User: The target is a Planctomycetia protein annotated as "polyketide cyclase / dehydrase and lipid transport".

Target sequence: MTGPAKVLGVLLGGTVAGVVQAAPPASTSDDPGAPTPAMPAAMPAALPNTAGAVRVNLADVVHADYRDAVMKVVQKPTVSTRASAPDVICTVSMYEWLFDHPDRVAAAWHRMKVPAVPISDAGNGLFAWTDEHGSEVVWRTVGTFQDGRVWYATGKVKPGAAAPAVPVKAVAILTHPRKATKDGVASFSTSVQVFLVSDSKAATLALRLIGPAAPRVAEQGAEQFLEFFNGIADYVQKNPTKADALLAPAKK

Starting nanobody, numbered sequentially: QVQLVESGGGMVQPGGSLRLSCAASGFTFRFWYMSWVRRAPGKGPEWVSTINSWGSRTSYADSVKGRFTISRDNAKNTLYLQMNSLKPEDTALYYCTAASAFGPYYFLSFIEYWGQGTQVTVSS

Here is the predicted structure of the unmutated complex.
């Protein structure tokens, strides 16, 4: 139940909510190569080619109803970041299933006694997260392509119950090219790029207060986003007889 | 029951080196961010270093950068801290700590598990 930054980072790989809410207690960034967020003139570099030899035109893969919204976020983000995970071995069907069922993934973490915020299935492919402070974020898949997908999220984050809500929009672009596929089992090289927008003055001020730590916080969120799925994928591949119980619908 | 057991502390002269170890059990170590926190005599806890669950990203307090190296071996459920060029101000009780992979490791109040600590004393 700690801060909404953990939850937003887990769901979308975005850490701007964490950046708005918290300053690092003792560390400056140890990764000087990460771009400085928040300034239009310092916008992140173009998307890396994470699909191997295939480039993806985002406008072609995003559903028409979401295309304008997605492109606005990607073109002028307040913060953007990327992360790559170590390779994970999983069946192709299970891996795709996990990305379609983040509510079941959150429940799996809870059963493993790893703190994770509940995720609810809001129907029609929409998933929702809320916390005790009144934060609410919803998201869905808005595009798919070979070994990848695009998520779009909207909502508000409250760093405390009495704090003003910070509106957020986010785009996450996931790629997971596969290698060594045999009998439905593959090795996946998964990467995510996350773009986050908030027009809030509170978000802008928080980014200034944490200064050079902002890129590292954003990278941490993207890494947590990948681990949210990959940790479960790795576990069920290594413990196949436990998968059904672990991934059962949430009890409550 | 979760256990974090530190070892490798001791007395050393200024400029010396020590390597701390932390053996973890009772939880799935692989999925946790691990940190070293120290407490000098008469002072509150001070964050020293953190390593992510994969072992691929590390961070350090300014006071130890370039001298200390955090590492982990997920196959052995063990966390390490290599401490070089030790100074008297490094004298403290060093704790192994664990926080969820989904939490802000830089907030001491979010640490889920603490070890008992191992004493490091740097004096001539």
């Amino acid at each position: 139940m700690t801060g909404p930054a953990k939850v937003l980072g887990v769901l979308l790989g975005g850490t701007v909510a964490g950046v708005v809410q918290a300053a690092p207690p003792a560390s400056t960034s140890d990764d000087p190569g990460a771009p400085t967020p928040a300034m239009p003139a310092a916008m992140p570099a173009a998307l890396p080619n994470t699909a191997g030899a295939v480039r993806v035109n985002l406008a072609d893969v995003v559903h028409a109803d979401y295309r304008d919204a997605v492109m606005k976020v990607v073109q002028k983000p307040t913060v953007s970041t990327r992360a790559s995970a170590p390779d994970v071995i999983c069946t192709v069907s299970m891996y795709e299933w996990l990305f379609d069922h983040p509510d079941r993934v959150a429940a799996a973490w809870h059963r493993m006694k790893v703190p994770a915020v509940p995720i609810s299935d809001a129907g029609n492919g929409l998933f929702a997260w809320t916390d005790e402070h009144g934060s609410e974020v919803v998201w869905r898949t808005v595009g798919t392509f070979q070994d990848g997908r695009v998520w779009y999220a909207t909502g508000k984050v409250k760093p405390g119950a009495a704090a003003p809500a910070v509106p957020v929009k986010a785009v996450a672009i996931l790629t997971h090219p596969r290698k060594a596929t045999k009998d439905g089992v593959a090795s996946f090289s998964t990467s995510v790029q996350v773009f986050l927008v908030s027009d809030s003055k509170a978000a802008t001020l928080a980014l200034r207060l944490i200064g050079p730590a902002a890129p590292r916080v954003a990278e941490q969120g993207a890494e947590q986003f990948l681990e949210f799925f990959n940790g479960i994928a790795d576990y069920v591949q290594k413990n196949p007889t436990k998968a059904d119980a672990l991934l059962a619908p949430a009890k409550k | 029951q979760v256990q974090l057991v530190e070892s490798g502390g001791g007395m050393v002269q200024p400029g010396g080196s020590l390597r701390l170890s932390c053996a973890a059990s009772g939880f799935t170590f692989r999925f946790w961010y691990m940190s070293w926190v120290r407490r000098a005599p008469g002072k509150g806890p001070e964050w020293v270093s953190t390593i992510n669950s994969w072992g691929s990203r590390t961070s350090y307090a300014d006071s130890v950068k370039g001298r200390f190296t955090i590492s982990r071996d997920n196959a052995k459920n063990t966390l390490y801290l290599q401490m070089n060029s030790l100074k008297p101000e490094d004298t403290a009780l060093y704790y192994c700590t664990a926080a969820s992979a989904f939490g802000p490791y830089y907030f001491l109040s979010f640490i889920e598990y603490w070890g008992q600590g191992t004493q490091v004393t740097v004096s001539s």

Reply: None of these binders has been made or tested, so all structures and binding effects are predictions.

User: What does the nanobody change Ser53→Arg do?

Reply: Ser53, in CDR2, only grazes the target's Glu227. Predicted affinity is far lower with arginine. The variant has no reliable pose, perhaps because there is no room for so long a side chain.

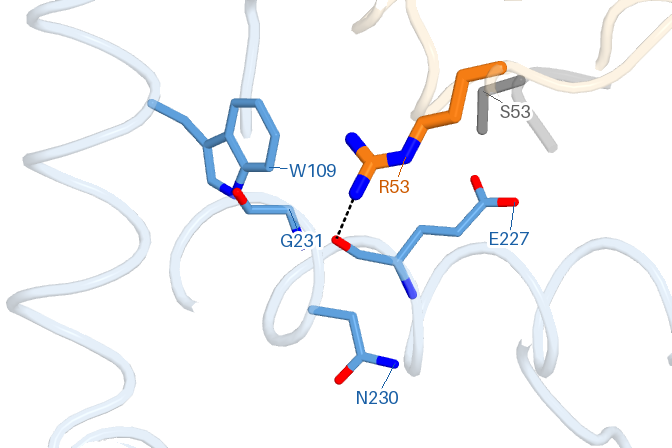
Ser53→Arg near target Glu227 and Asn230, with the old side chain gray, the new one orange and target residues blue. In every panel, a dashed line is a polar contact in that particular model; some don't hold up in repeat predictions, and the text doesn't count them.

User: And Arg57→Thr, in the same loop?

Reply: Arg57 forms a salt bridge with target Glu223. The variant is predicted to bind worse. Its placement is uncertain, but a short, neutral threonine cannot supply that charge pair, which probably explains the loss.

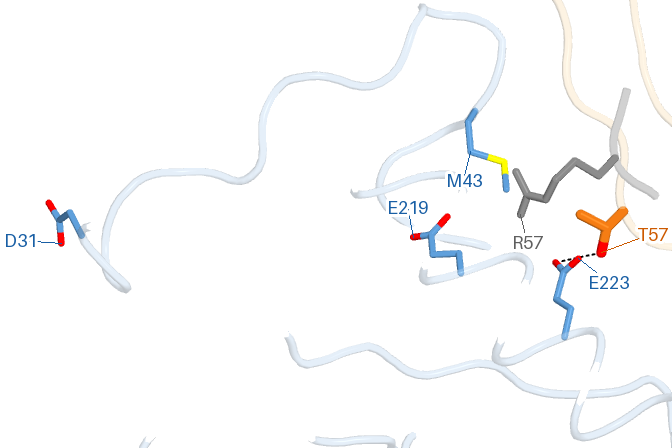
Arg57→Thr, with target Glu219 and Glu223.

User: What about Phe107→Gly?

Reply: This CDR3 phenylalanine rests against target Ala22. Predicted affinity is higher with glycine, so this variant becomes the template, the design that further changes build on.

Gly107 makes no stable contact. The pose shifts, bringing binder Phe31 against target Tyr235, while hydrogen bonds from Asn52 to target Glu223 and from the Gly103 backbone to target Gln220 are lost. Removing the ring may let the other loops settle more favorably.

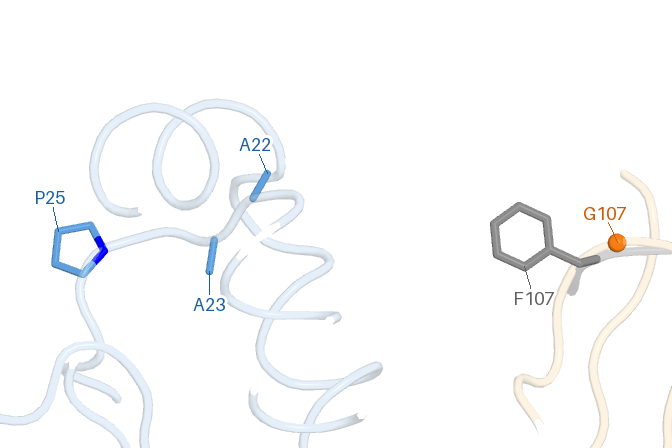
Phe107→Gly, with target Ala22, Ala23 and Pro25.

User: How does Trp54→Arg fare?

Reply: Trp54, in CDR2, lies against target Ala85, Pro86, Glu223, Leu226 and Glu227, and hydrogen-bonds to Glu227. The change leaves predicted affinity much lower, with no dependable pose. Despite the nearby acidic residues, arginine seems a poor substitute for a broad ring that covers nonpolar surface.

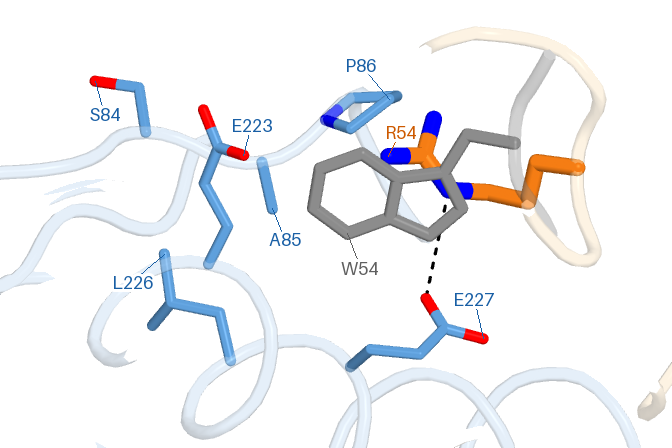
Trp54→Arg, with target Pro86, Leu226 and Glu227.

User: What happens with Arg57→Ser?

Reply: In this template, Arg57 pairs with target Glu219 and Glu223 and leans on Gln220. The serine variant is predicted to bind far worse and cannot be placed reliably. Like threonine, it suggests that this acidic patch favors a long, positive side chain.

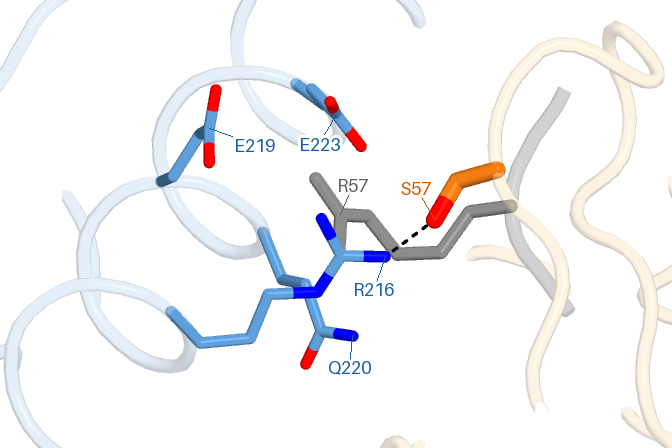
Arg57→Ser, with target Glu219, Gln220 and Glu223.

User: And Ser100→Met, in CDR3?

Reply: Ser100 sits against target Pro115 and hydrogen-bonds to its backbone. Methionine gives lower predicted affinity. It finds no lasting contact in the shifted pose, although binder Asn52 regains its bond to target Glu223. Losing serine's close polar fit is the likely cost.

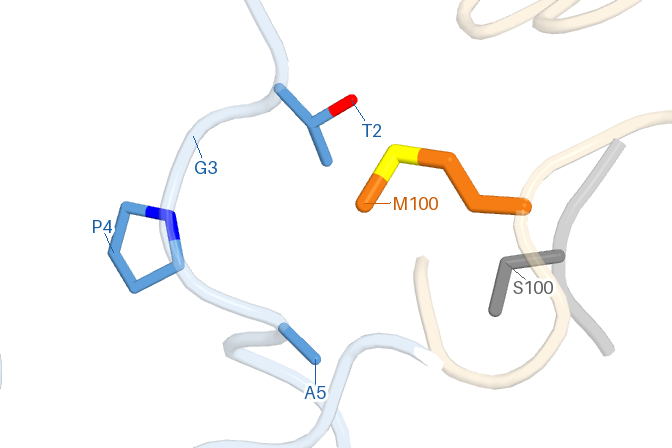
Ser100→Met near target Thr2, Gly3 and Pro4, with the old binder laid onto the new pose.

User: What does Phe102→Gly do?

Reply: From CDR3, Phe102 reaches target Trp109, Val114, Ala116, Glu227 and Phe228. Predicted affinity is far lower without the ring. No trustworthy pose emerges, but glycine would presumably leave this largely hydrophobic pocket empty.

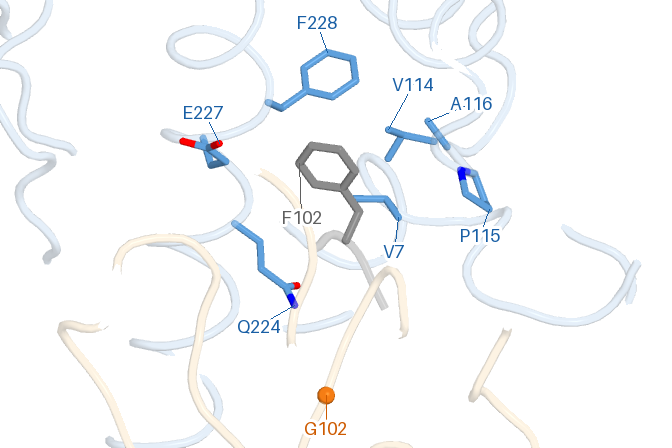
Phe102→Gly laid onto the template's pose, near target Val114, Ala116 and Phe228.

User: And Phe102→Trp?

Reply: This puts a larger ring in place of the one filling that pocket. The variant is predicted to bind much worse, again without a clear pose. Tryptophan may be too bulky for the space.

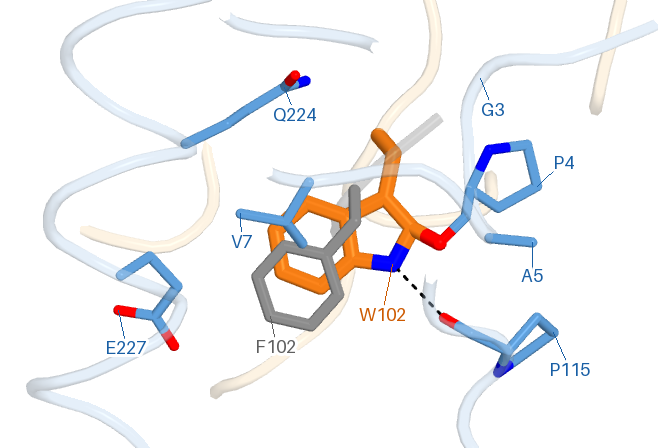
Phe102→Trp, with target Pro115, Gln224 and Glu227.

User: How about Ser100→Leu?

Reply: The change removes the hydroxyl that bonds to the backbone of target Pro115. Predicted affinity is far lower, and the binder's position is unresolved. Together with methionine, this suggests that the site suits a small polar residue over a large greasy one.

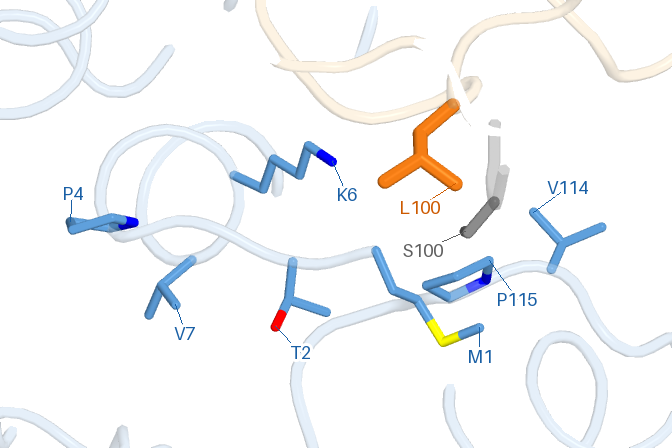
Ser100→Leu, with target Val114 and Pro115.

User: What comes of Thr28→Ile?

Reply: Thr28, in CDR1, just brushes target Met112. The isoleucine variant is predicted to bind better and becomes the template, keeping Gly107. In the adjusted pose, Ile28 lies against target Tyr235 and Trp54 reaches target Ser84. A larger nonpolar side chain plausibly makes better use of the tyrosine ring.

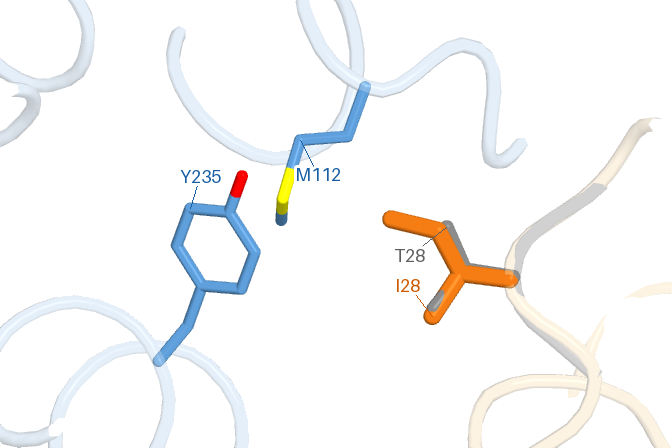
Thr28→Ile near target Met112 and Tyr235, with the old binder laid onto the new pose.

User: And Tyr106→His?

Reply: This CDR3 tyrosine has only glancing contact with target Pro24. Predicted affinity is essentially unchanged, so the template keeps tyrosine. His106 has no steady partner, while a shift brings binder Arg57 against target Glu219. Neither ring appears to contribute much in this template.

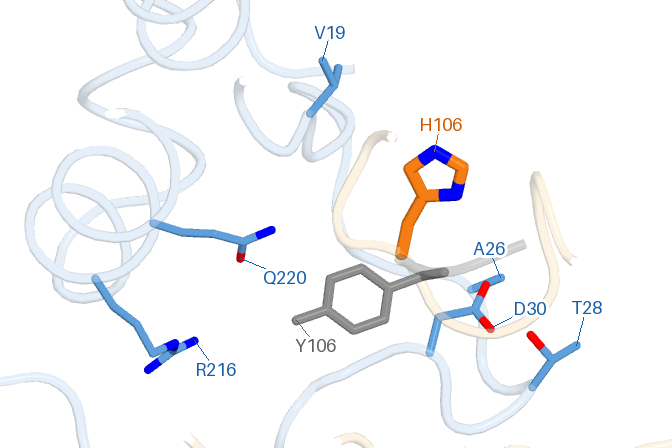
Tyr106→His, with target Val19, Arg216 and Gln220.

User: What about Phe31→Asp?

Reply: Phe31, in CDR1, nestles among target Trp109, Met112, Gly231 and Tyr235. With aspartate, the nanobody is predicted to bind far worse. There is no reliable pose, and burying a charge in this nonpolar patch is probably costly.

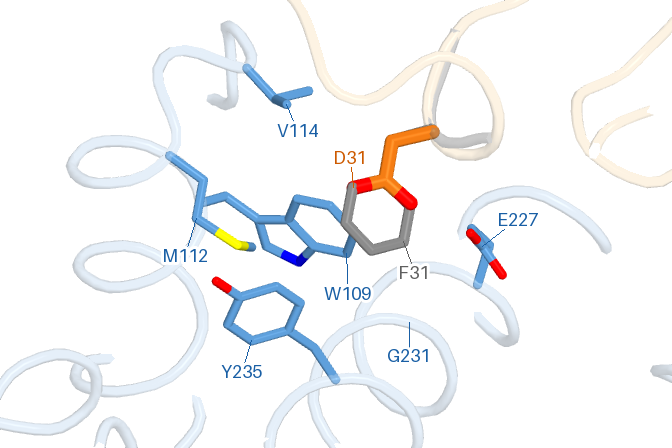
Phe31→Asp laid onto the template's pose, near target Trp109, Met112 and Tyr235.

User: And Phe31→Ile?

Reply: Here the ring on that same patch gives way to a branched hydrocarbon. Predicted affinity is lower. Ile31 keeps target Trp109 and Met112 and adds Val114, but misses Gly231 and Tyr235.

As the pose moves, binder Ser53 and Tyr105 gain hydrogen bonds to target Glu227 and Glu223 respectively, and Trp54 leaves target Ser84. Hydrophobicity alone seems insufficient without the ring's reach.

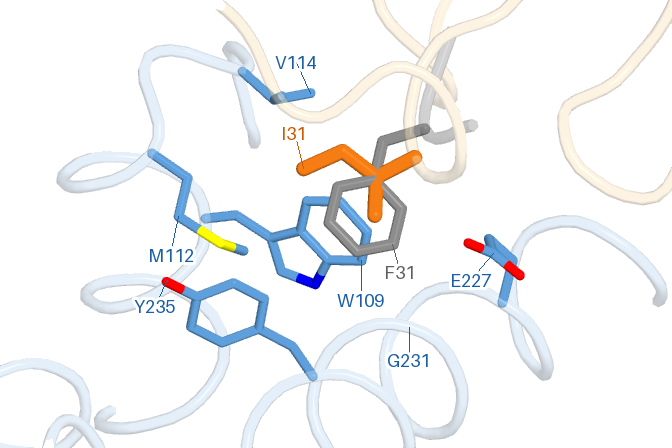
Phe31→Ile, with target Trp109, Met112, Val114 and Tyr235.

User: How does Arg30→Ser do?

Reply: Arg30, also in CDR1, forms salt bridges with target Glu227 and Asp234. This variant is predicted to bind worse. Ser30 only skims Glu227, and in the altered pose Phe31 gains target Val114 while Trp54 loses target Ser84. The missing charge pairs are the likeliest cause.

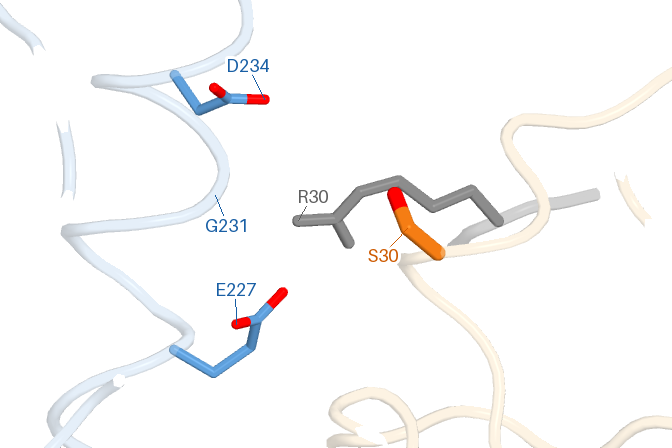
Arg30→Ser, with target Glu227 and Asp234.

User: What happens with Pro104→Gly?

Reply: Pro104, in CDR3, makes faint contact with target Gln21. Predicted affinity comes out lower. Gly104 lightly touches target Gly14, Ala17 and Val117, the pose shifts, and neighboring Gly103 loses its backbone hydrogen bond to target Gln224. Proline's rigidity may help hold the loop in shape.

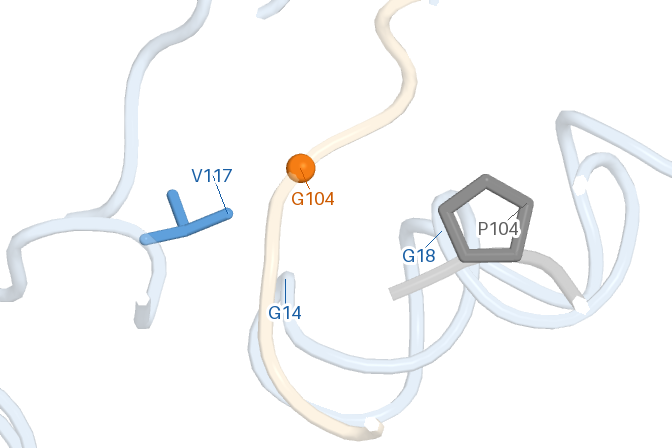
Pro104→Gly near target Gly14 and Val117, with the old binder laid onto the new pose.

User: And Phe102→Ile?

Reply: In the current template, Phe102 contacts target Trp109, Val114, Glu227 and Phe228. Predicted affinity is higher with isoleucine, making this the new template. Ile102 keeps those partners and adds Ala116.

The pose shifts too: binder Tyr33 meets target Gln220 as Tyr105 stops resting on it, and Tyr33 and Asn52 both hydrogen-bond to target Glu223. Given the glycine and tryptophan results, the pocket appears to prefer a medium-sized hydrophobe, which may also help nearby polar groups align.

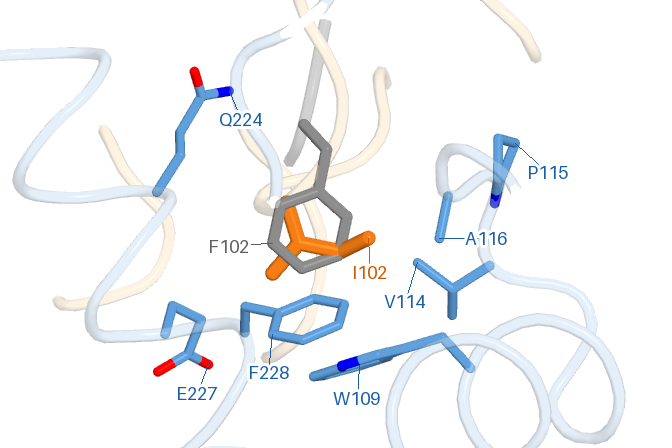
Phe102→Ile, with target Trp109, Val114, Ala116 and Phe228.

User: Which design is best overall?

Reply: The variant combining Thr28→Ile, Phe102→Ile and Phe107→Gly. It is predicted to bind far better than the start, and its interface is modelled with confidence.

Its sequence: QVQLVESGGGMVQPGGSLRLSCAASGFIFRFWYMSWVRRAPGKGPEWVSTINSWGSRTSYADSVKGRFTISRDNAKNTLYLQMNSLKPEDTALYYCTAASAIGPYYGLSFIEYWGQGTQVTVSS

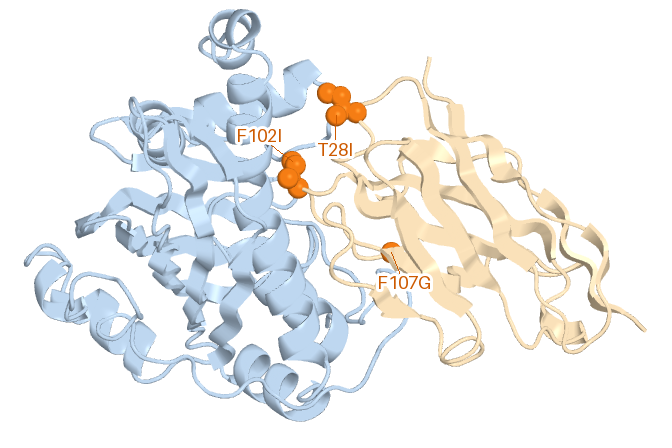
The final complex, with the target pale blue, the binder pale orange and the side chains that differ from the start as orange spheres.

User: What does this target want from a binder?

Reply: The predictions favor well-fitted hydrophobic groups on the target surface around Trp109, Met112, Phe228 and Tyr235. On the binder, that means phenylalanine at 31 and isoleucine at 28 and 102. They also favor Trp54 spanning target Pro86 and Leu226, and arginines at 30 and 57 facing the acidic helix, where they end up paired with target Asp234 and Glu223.

In CDR3, they favor a small hydrogen-bonding serine at 100, proline at 104 and glycine over phenylalanine at 107, with the loop's backbone bonding to target Gln224. They disfavor arginine at 53 or 54, bulky hydrophobes at 100, aspartate or isoleucine at 31, short neutral residues at 30 or 57, and either emptying or overfilling the pocket that residue 102 occupies.